Edits to a nanobody designed against a bacterial MoaD/ThiS family protein

The target was a bacterial protein of the MoaD/ThiS family, whose members are typically small sulfur carriers. The site lay across several strands and adjoining loops, mixing hydrophobic side chains with arginines and exposed backbone. All structures were computed, and each effect reported here reflects a model's assessment of the interface, not a measurement.

Target sequence: MNQSETITITYLNRNGGGFAERVDLVQGTTIGQFLNQRDISVEHFTIRIVRGSQGGFTPSSDEPLQEGDRLSCVPLKIEGAIQA

Starting nanobody: QVQLVESGGGSVQAGGSLRLSCAASGSTLRTYVVGWFRQAPGKEREGVAALGPLEGFTYYADSVKGRFTVSLDNAKNTVYLQMNSLKPEDTALYYCAAVEDPFGPFLKPSNYDYWGQGTQVTVSA

Predicted complex (target, then binder):
């Protein structure tokens, strides 16, 4: 990929054996683009980002990722309802 | 910098419950990954549970799934480990640990920067 600038985020991947990984992305990559690259469906997950010292938020899919973001995919909890 | 102090350890009979506390000062824990670890005599320190930033995830060792629950009280800047259905095998010195920018497995002790002093849990048959 021929890119002029990249950012690095930390992906807190609980589904891949419970580990944190560094991911290099093209500057301007959105949450939606990242999820698509990872084949992650928002039907099954809520996304949370910790950014700097400002605390965290749940982004829209159009939100650009930034250098140093710590991103989590949190499974949607439909506990009990599916089993009934 | 964050400083961690564990409490709530003690002696309990098998089948009993204890709640451990990890009180933090210096920084808020809500943006950290917080892990609980334990070490029995003659064994290596092992990961028990991890809590992601903003309570974004929990992750448990197989040996404690369904029995232990980790949570954060953000107002008190304190992480809890609720331990139910305790077994003699759970006897160990329990530590909390924290890291802001983790890399690698959540239950690996070397991935954590800040550690408490530990609190003893003893489970009698």
């Amino acid at each position: 990929m021929n890119q002029s600038e990249t950012i690095t985020i930390t992906y807190l991947n609980r589904n891949g054996g419970g580990f944190a990984e560094r991911v290099d992305l093209v500057q301007g990559t959105t949450i939606g683009q990242f999820l698509n690259q990872r084949d992650i469906s928002v039907e099954h997950f809520t996304i949370r980002i910790v950014r700097g010292s400002q605390g965290g938020f749940t982004p829209s899919s159009d939100e650009p990722l930034q250098e140093g973001d710590r991103l989590s995919c949190v499974p949607l909890k439909i506990e009990g309802a599916i089993q009934a | 910098q964050v400083q961690l102090v564990e409490s709530g350890g003690g002696s309990v009979q098998a089948g009993g419950s204890l709640r451990l506390s990890c009180a933090a000062s210096g920084s808020t824990l809500r943006t950290y990954v917080v892990g609980w670890f334990r070490q029995a005599p003659g064994k290596e320190r092992e990961g028990v549970a991890a809590l992601g930033p903003l309570e974004g995830f929990t992750y448990y060792a197989d040996s404690v799934k369904g029995r232990f629950t980790v949570s954060l009280d953000n107002a008190k800047n304190t992480v809890y480990l609720q331990m139910n259905s305790l077994k003699p095998e759970d006897t160990a010195l329990y530590y909390c640990a924290a890291v802001e920018d983790p890399f690698g497995p959540f239950l690996k002790p070397s991935n954590y920067d800040y550690w408490g002093q530990g609190t003893q849990v003893t489970v009698s048959a």

Residues were numbered sequentially along each chain, not by an antibody scheme. Each round edited the template, meaning the best binder so far, initially the starting nanobody.

Round 1 combined Phe57His in CDR2 with Gly104Leu in CDR3. Phe57 had rested on target Leu12 and Arg14, and Gly104 had formed a backbone hydrogen bond with target Ala20. The result was a large predicted loss, with no reliable binding geometry. Leucine may have crowded the closely paired backbones.

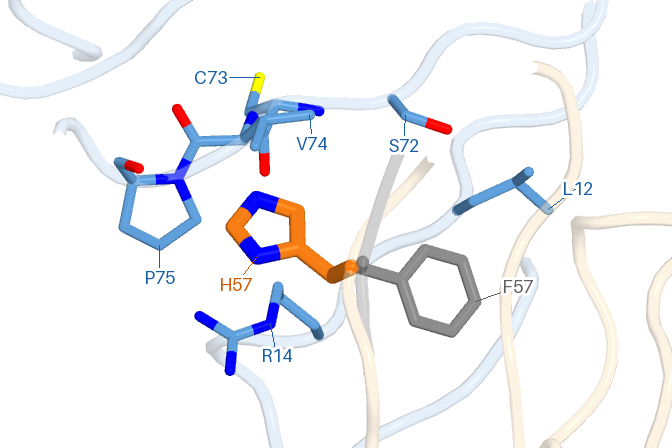
Phe57His overlaid on the template near target Leu12 and Arg14, with the old side chain gray, the new one orange and target residues blue. Only one of the repeated predictions is pictured each time, with dashes for its possible hydrogen bonds; only those that persist from model to model count as bonds in the text.

Round 2 made Phe103Met and Gly104Tyr, replacing a ring that lay against target Arg22 and the glycine bonded to target Ala20. Predicted affinity fell sharply, and the binder's placement became uncertain. Methionine lacks a flat face to offer arginine, and tyrosine adds considerable bulk.

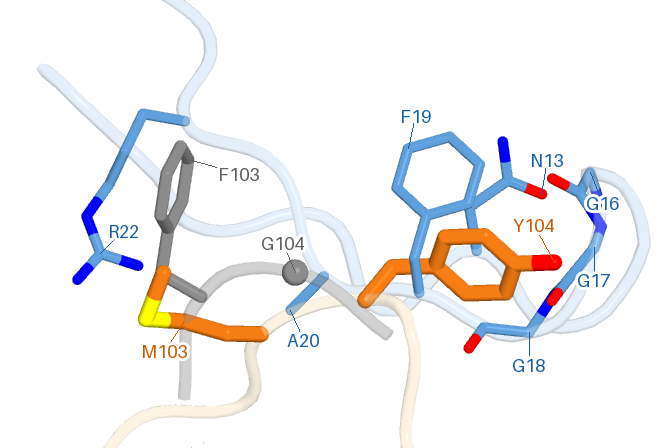
Gly104Tyr and Phe103Met overlaid on the template near target Phe19, Ala20 and Arg22.

Round 3 paired Phe103Leu, again beside target Arg22, with Phe106Met. Phe106, also in CDR3, had covered target Leu12, Gly18, Phe19 and Ala20 and bonded to the Gly18 backbone. The pair was predicted to be damaging. No dependable complex emerged, perhaps because two aromatic contacts went at once.

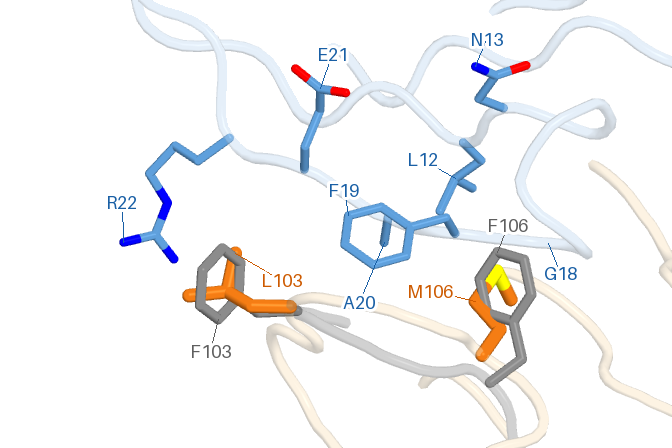
Phe106Met and Phe103Leu near target Leu12, Phe19 and Arg22.

Round 4 introduced Asp101Ala and Pro102Trp in CDR3. Asp101 had made a hydrogen bond to target Thr10 and a salt bridge to target Arg22; Pro102 had touched target Ala20 and bonded through its backbone to Arg22. A large predicted loss followed. Contacts could not be assigned, but alanine could sustain neither of the aspartate's interactions.

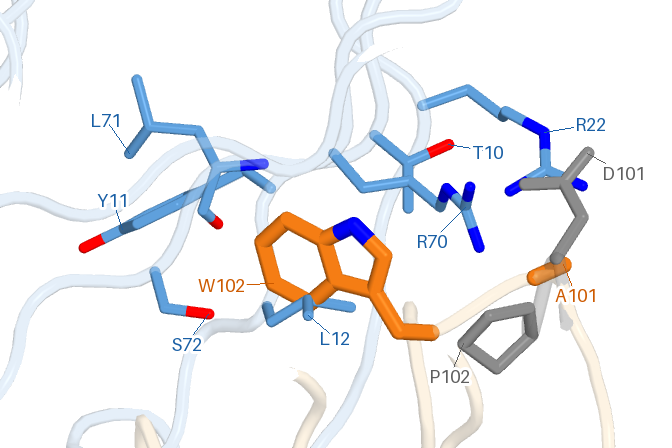
Pro102Trp and Asp101Ala overlaid on the template near target Thr10, Leu12 and Arg22.

Round 5 brought Tyr59His in CDR2 and Glu100Pro in CDR3. Tyr59 had lain on target Gly17 and Gly18, bonding to the Gly17 backbone, while the Glu100 backbone had bonded to target Arg70. Predicted affinity dropped steeply, leaving no trustworthy model. Proline may have distorted the loop.

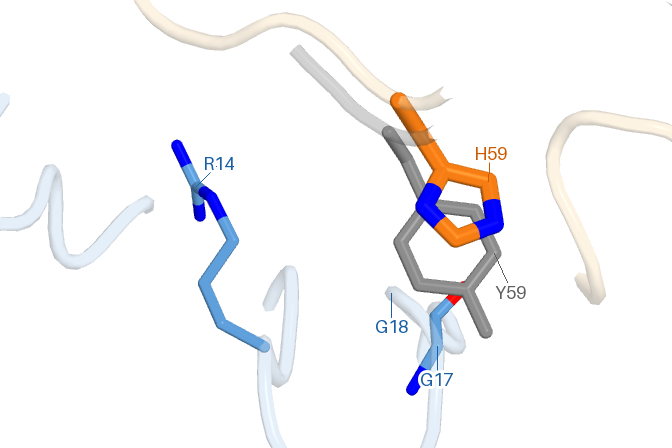
Tyr59His near target Arg14, Gly17 and Gly18.

In round 6, Tyr59Glu replaced the ring over target Gly17 and Gly18, and Asp101Gly the partner of target Thr10 and Arg22. Together they were predicted to be highly damaging. The interface was unresolved; as in round 4, losing the salt bridge was a plausible cause.

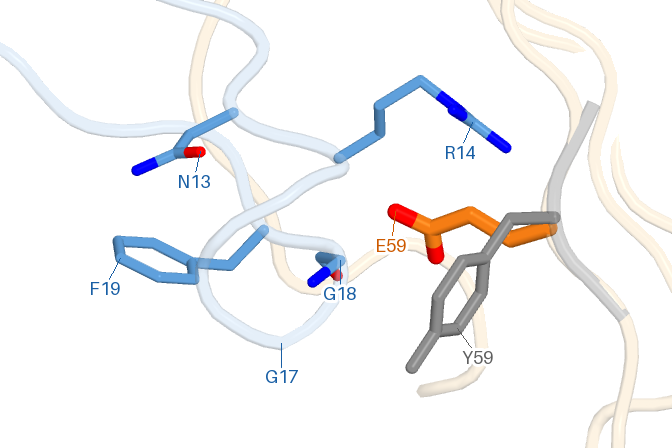
Tyr59Glu overlaid on the template near target Arg14, Gly17 and Gly18.

Round 7 applied Pro102Ala and Gly104Asp to two residues that had contacted target Ala20. The predicted loss was large, and no convincing arrangement was found. Aspartate may have placed a charge where the backbones needed to meet.

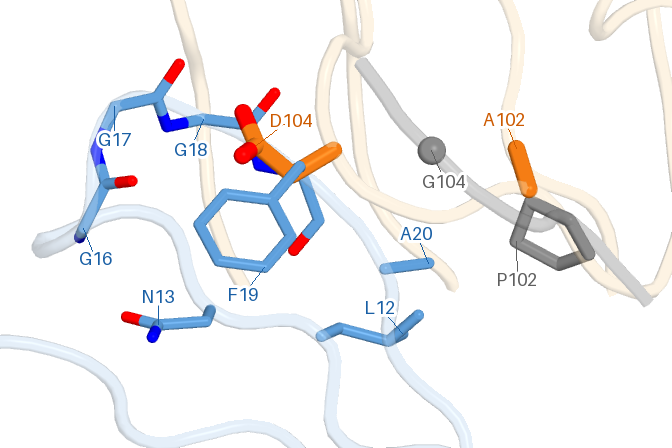
Gly104Asp and Pro102Ala overlaid on the template near target Gly18, Phe19 and Ala20.

Round 8 joined Pro53Gln with Gly104Arg. Pro53, in CDR2, had sat against target Leu12 and Val50, and Gly104 had paired with target Ala20. Predicted affinity fell heavily, with the binding mode left in doubt. Polar glutamine may have suited the hydrophobic patch poorly, and the glycine was again missing.

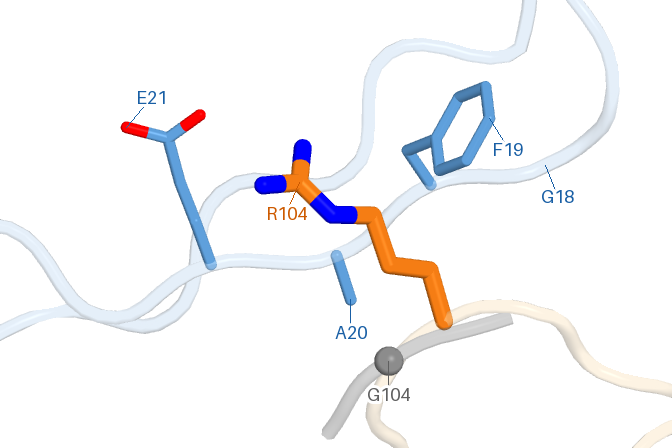
Gly104Arg near target Phe19, Ala20 and Glu21.

Round 9 made Thr58Asn and Tyr59Arg in CDR2. Thr58 had only grazed target Arg14, while Tyr59 had covered target Gly17 and Gly18. This gave a large predicted loss and no settled position for the binder. The new arginine may have been repelled by Arg14.

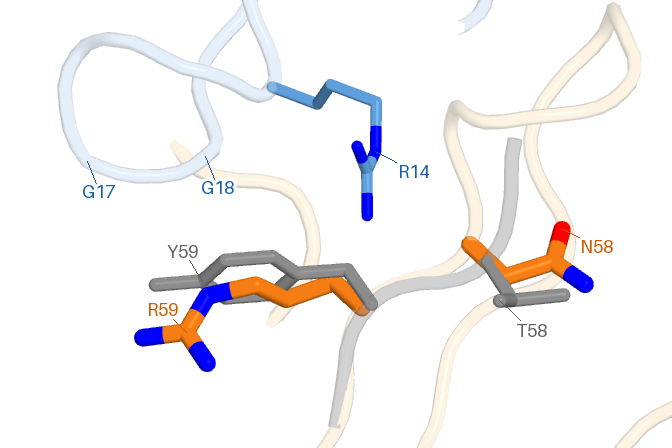
Tyr59Arg and Thr58Asn overlaid on the template near target Arg14, Gly17 and Gly18.

Round 10 combined Gly56Glu with Pro102Leu. The binder's Gly56, in CDR2, had brushed target Val74, and Pro102 had met target Ala20 and Arg22. Predicted affinity fell. The model was too uncertain to show why, although replacing glycine can strain a turn.

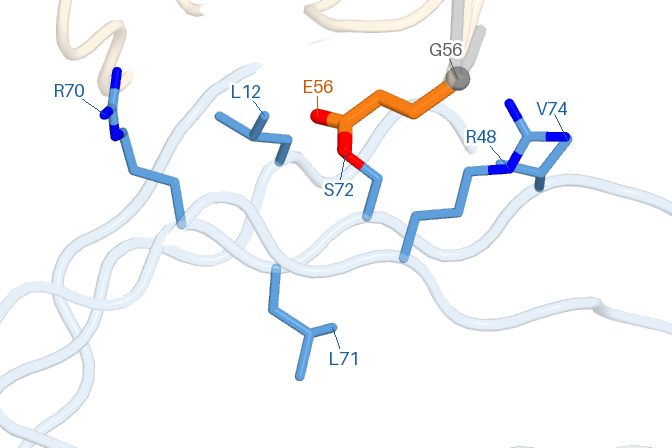
Gly56Glu overlaid on the template near target Arg48, Arg70 and Val74.

Round 11 introduced Pro105Ile and Phe106Asp in CDR3. Pro105 had lightly contacted target Gly18 and Phe19, and Phe106 had spanned these along with target Leu12 and Ala20. The edits were predicted to be severely damaging. No credible interface remained, possibly because aspartate put a charge on a largely nonpolar surface.

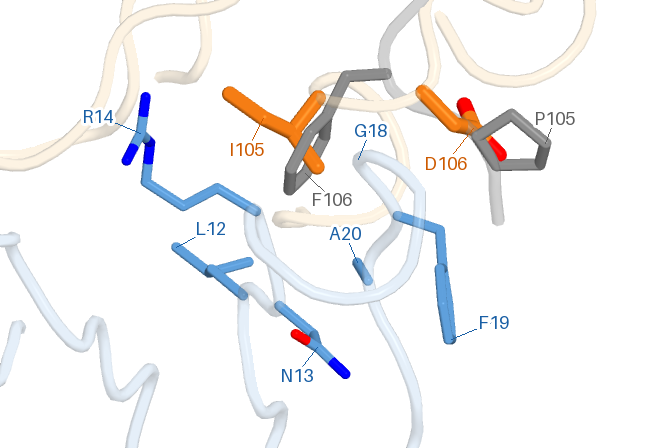
Phe106Asp and Pro105Ile overlaid on the template near target Leu12, Gly18 and Phe19.

In round 12, Phe103Asp and Gly104Ile altered the contacts with target Arg22 and Ala20, respectively. The outcome was a large predicted loss, without a reliable structure. Any attraction between aspartate and Arg22 apparently could not offset the lost ring, the branched isoleucine, or both.

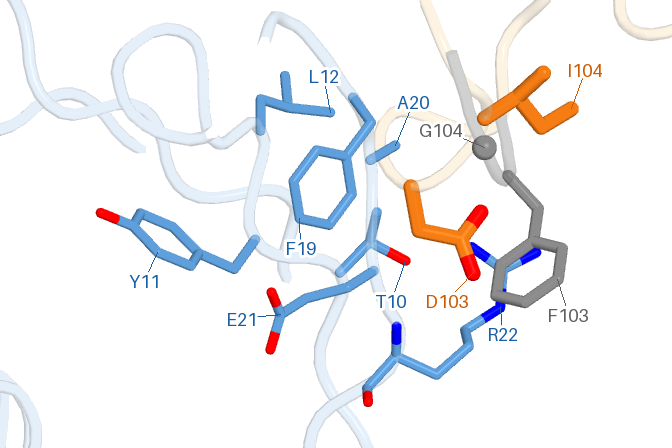
Gly104Ile and Phe103Asp overlaid on the template near target Phe19, Ala20 and Arg22.

Round 13 paired Gly52Phe with Phe106Leu. Gly52, in CDR2, had made no consistent contact, whereas Phe106 had covered target Leu12 and Gly18 through Ala20. Predicted affinity rose, and this variant became the template. The binder shifted: Phe52 settled against target Leu12 and Arg70, while Leu106 kept the Gly18 backbone bond and contacts with Gly18 and Phe19. Binder Arg30 bonded to the backbone of target Ser53; binder Leu54 touched that serine and gained a backbone bond with target Gly56. Binder Thr31 lost target Val50 and Arg70, and binder Pro53 lost Leu12. The new ring may have taken over covering Leu12, though neither edit was tested alone.

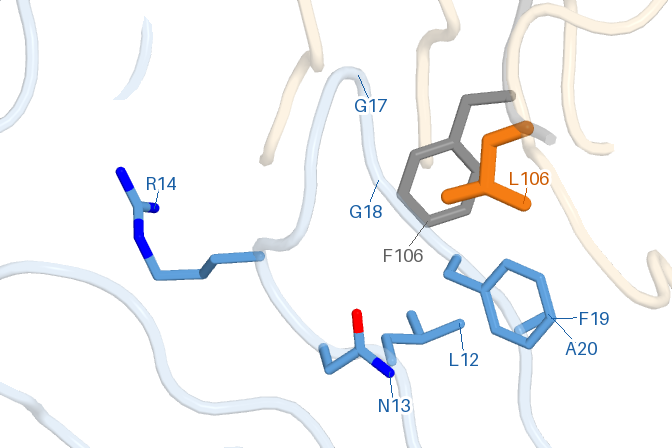
Phe106Leu near target Leu12, Gly18, Phe19 and Ala20.

Round 14 applied Phe103Asn and Gly104Leu to the new template, where these positions still met target Arg22 and Ala20. Predicted affinity fell sharply, and the complex was poorly defined. The shifted interface seemingly still relied on the ring, the glycine or both.

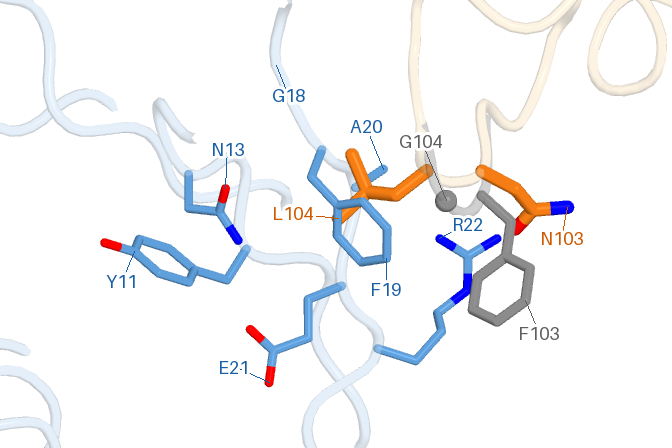
Gly104Leu and Phe103Asn overlaid on the template near target Phe19, Ala20 and Arg22.

Round 15 made Arg30Lys in CDR1 and Gly104Ala, at residues bonded to the backbones of target Ser53 and Ala20, respectively. Even these conservative edits brought a large predicted loss. Placement was uncertain; a single methyl group at 104 may have been too much, although lysine could have contributed.

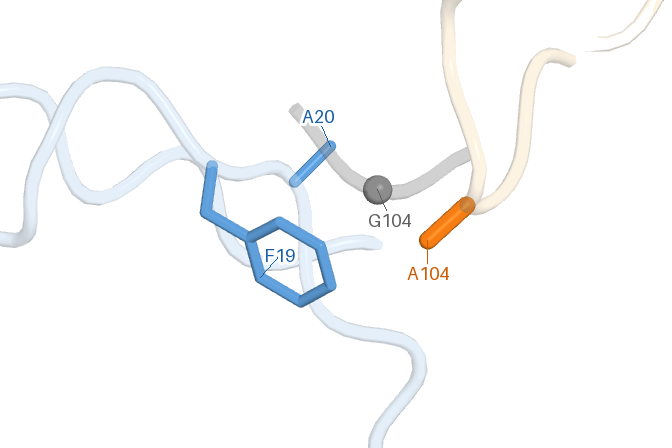
Gly104Ala near target Phe19 and Ala20.

Round 16 combined Phe57Trp with Pro102Asp. Phe57 now lay against target Val74, and Pro102 still engaged target Ala20 and Arg22. The combination was predicted to be strongly damaging. With no dependable geometry the cause stayed open, but tryptophan may have been too large.

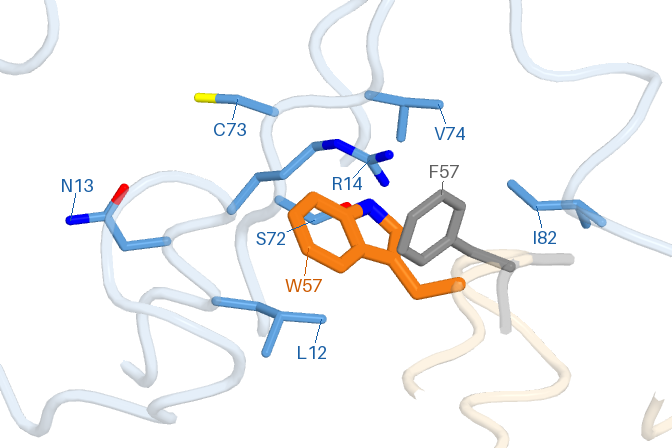
Phe57Trp near target Leu12, Arg14 and Val74.

Round 17 brought together Tyr59Arg and Gly104Arg. Tyr59 had been resting on target Arg14, Gly17 and Gly18, and Gly104 pairing with target Ala20. A large predicted loss resulted, and the binder could not be placed reliably. Both edits added positive charge to face an arginine-rich site.

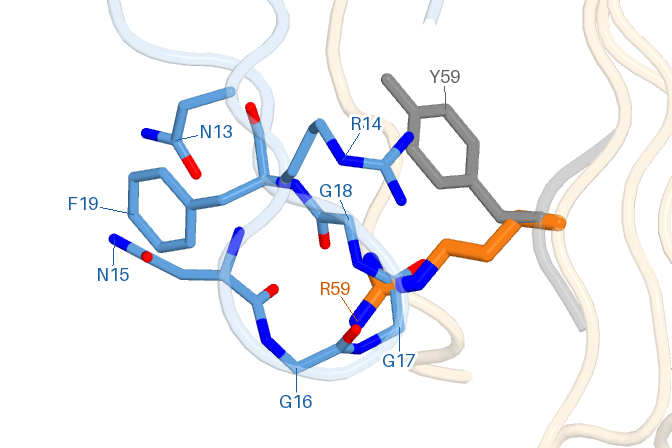
Tyr59Arg overlaid on the template near target Arg14, Gly17 and Gly18.

Round 18 combined Tyr59Glu, at the contact with target Arg14, Gly17 and Gly18, and Pro102Leu, at the contact with target Ala20 and Arg22. The predicted gain was large, and both edits were kept. Glu59 only skimmed the tyrosine's former partners, and Leu102 just reached Ala20. Elsewhere, binder Leu54, Glu55 and Phe57 gained contacts with target Gly55, Arg48 and Arg14, respectively, while binder Pro105 and Leu107 lost target Phe19 and Gly17. The edited residues' own contacts did not explain the gain; CDR2 may have seated better. Both edits had appeared in predicted losses, in rounds 6 and 10, so their partner edits or the template evidently mattered.

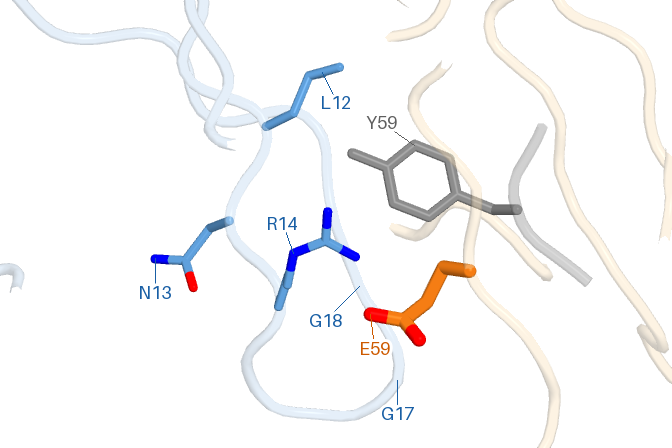
Tyr59Glu near target Arg14, Gly17 and Gly18.

The round 18 variant was the best overall. Carrying Gly52Phe, Tyr59Glu, Pro102Leu and Phe106Leu, it had a confidently modelled interface and a large predicted gain over the start.

Final nanobody: QVQLVESGGGSVQAGGSLRLSCAASGSTLRTYVVGWFRQAPGKEREGVAALFPLEGFTEYADSVKGRFTVSLDNAKNTVYLQMNSLKPEDTALYYCAAVEDLFGPLLKPSNYDYWGQGTQVTVSA

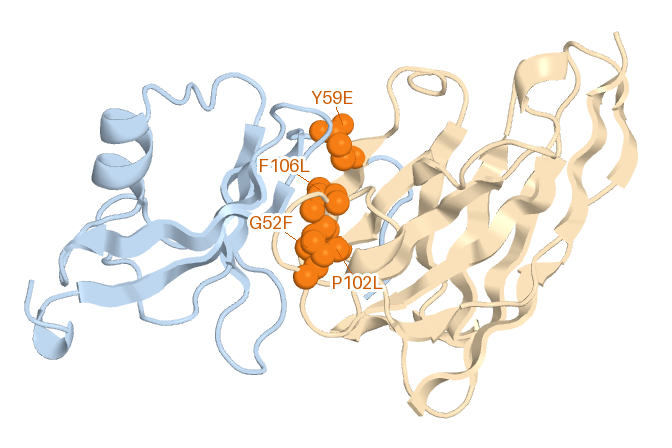
The final complex, with the target pale blue, the binder pale orange and side chains differing from the start as orange spheres.

The predictions favored a binder that covered the target's hydrophobic residues and met its arginines with rings or acids. In CDR2, Phe52 lay on target Leu12 and Arg70, and Phe57 on target Leu12, Arg14, Ser72 and Val74. Leu54 covered target Val50 and bonded to the target Gly56 backbone, Glu55 formed a salt bridge with target Arg70, and the Thr58 backbone bonded to Arg14. In CDR3, the favored features were acidic Asp101 and aromatic Phe103 at target Arg22, with Gly104 and hydrophobic Leu106 making backbone bonds to target Ala20 and Gly18. Positions 59 and 102 accepted glutamate and leucine together in the later template. Although paired edits prevented individual blame, the predictions argued against any side chain at 104, removing the acid at 101 or the ring at 103, arginine at 59 and aspartate at 106.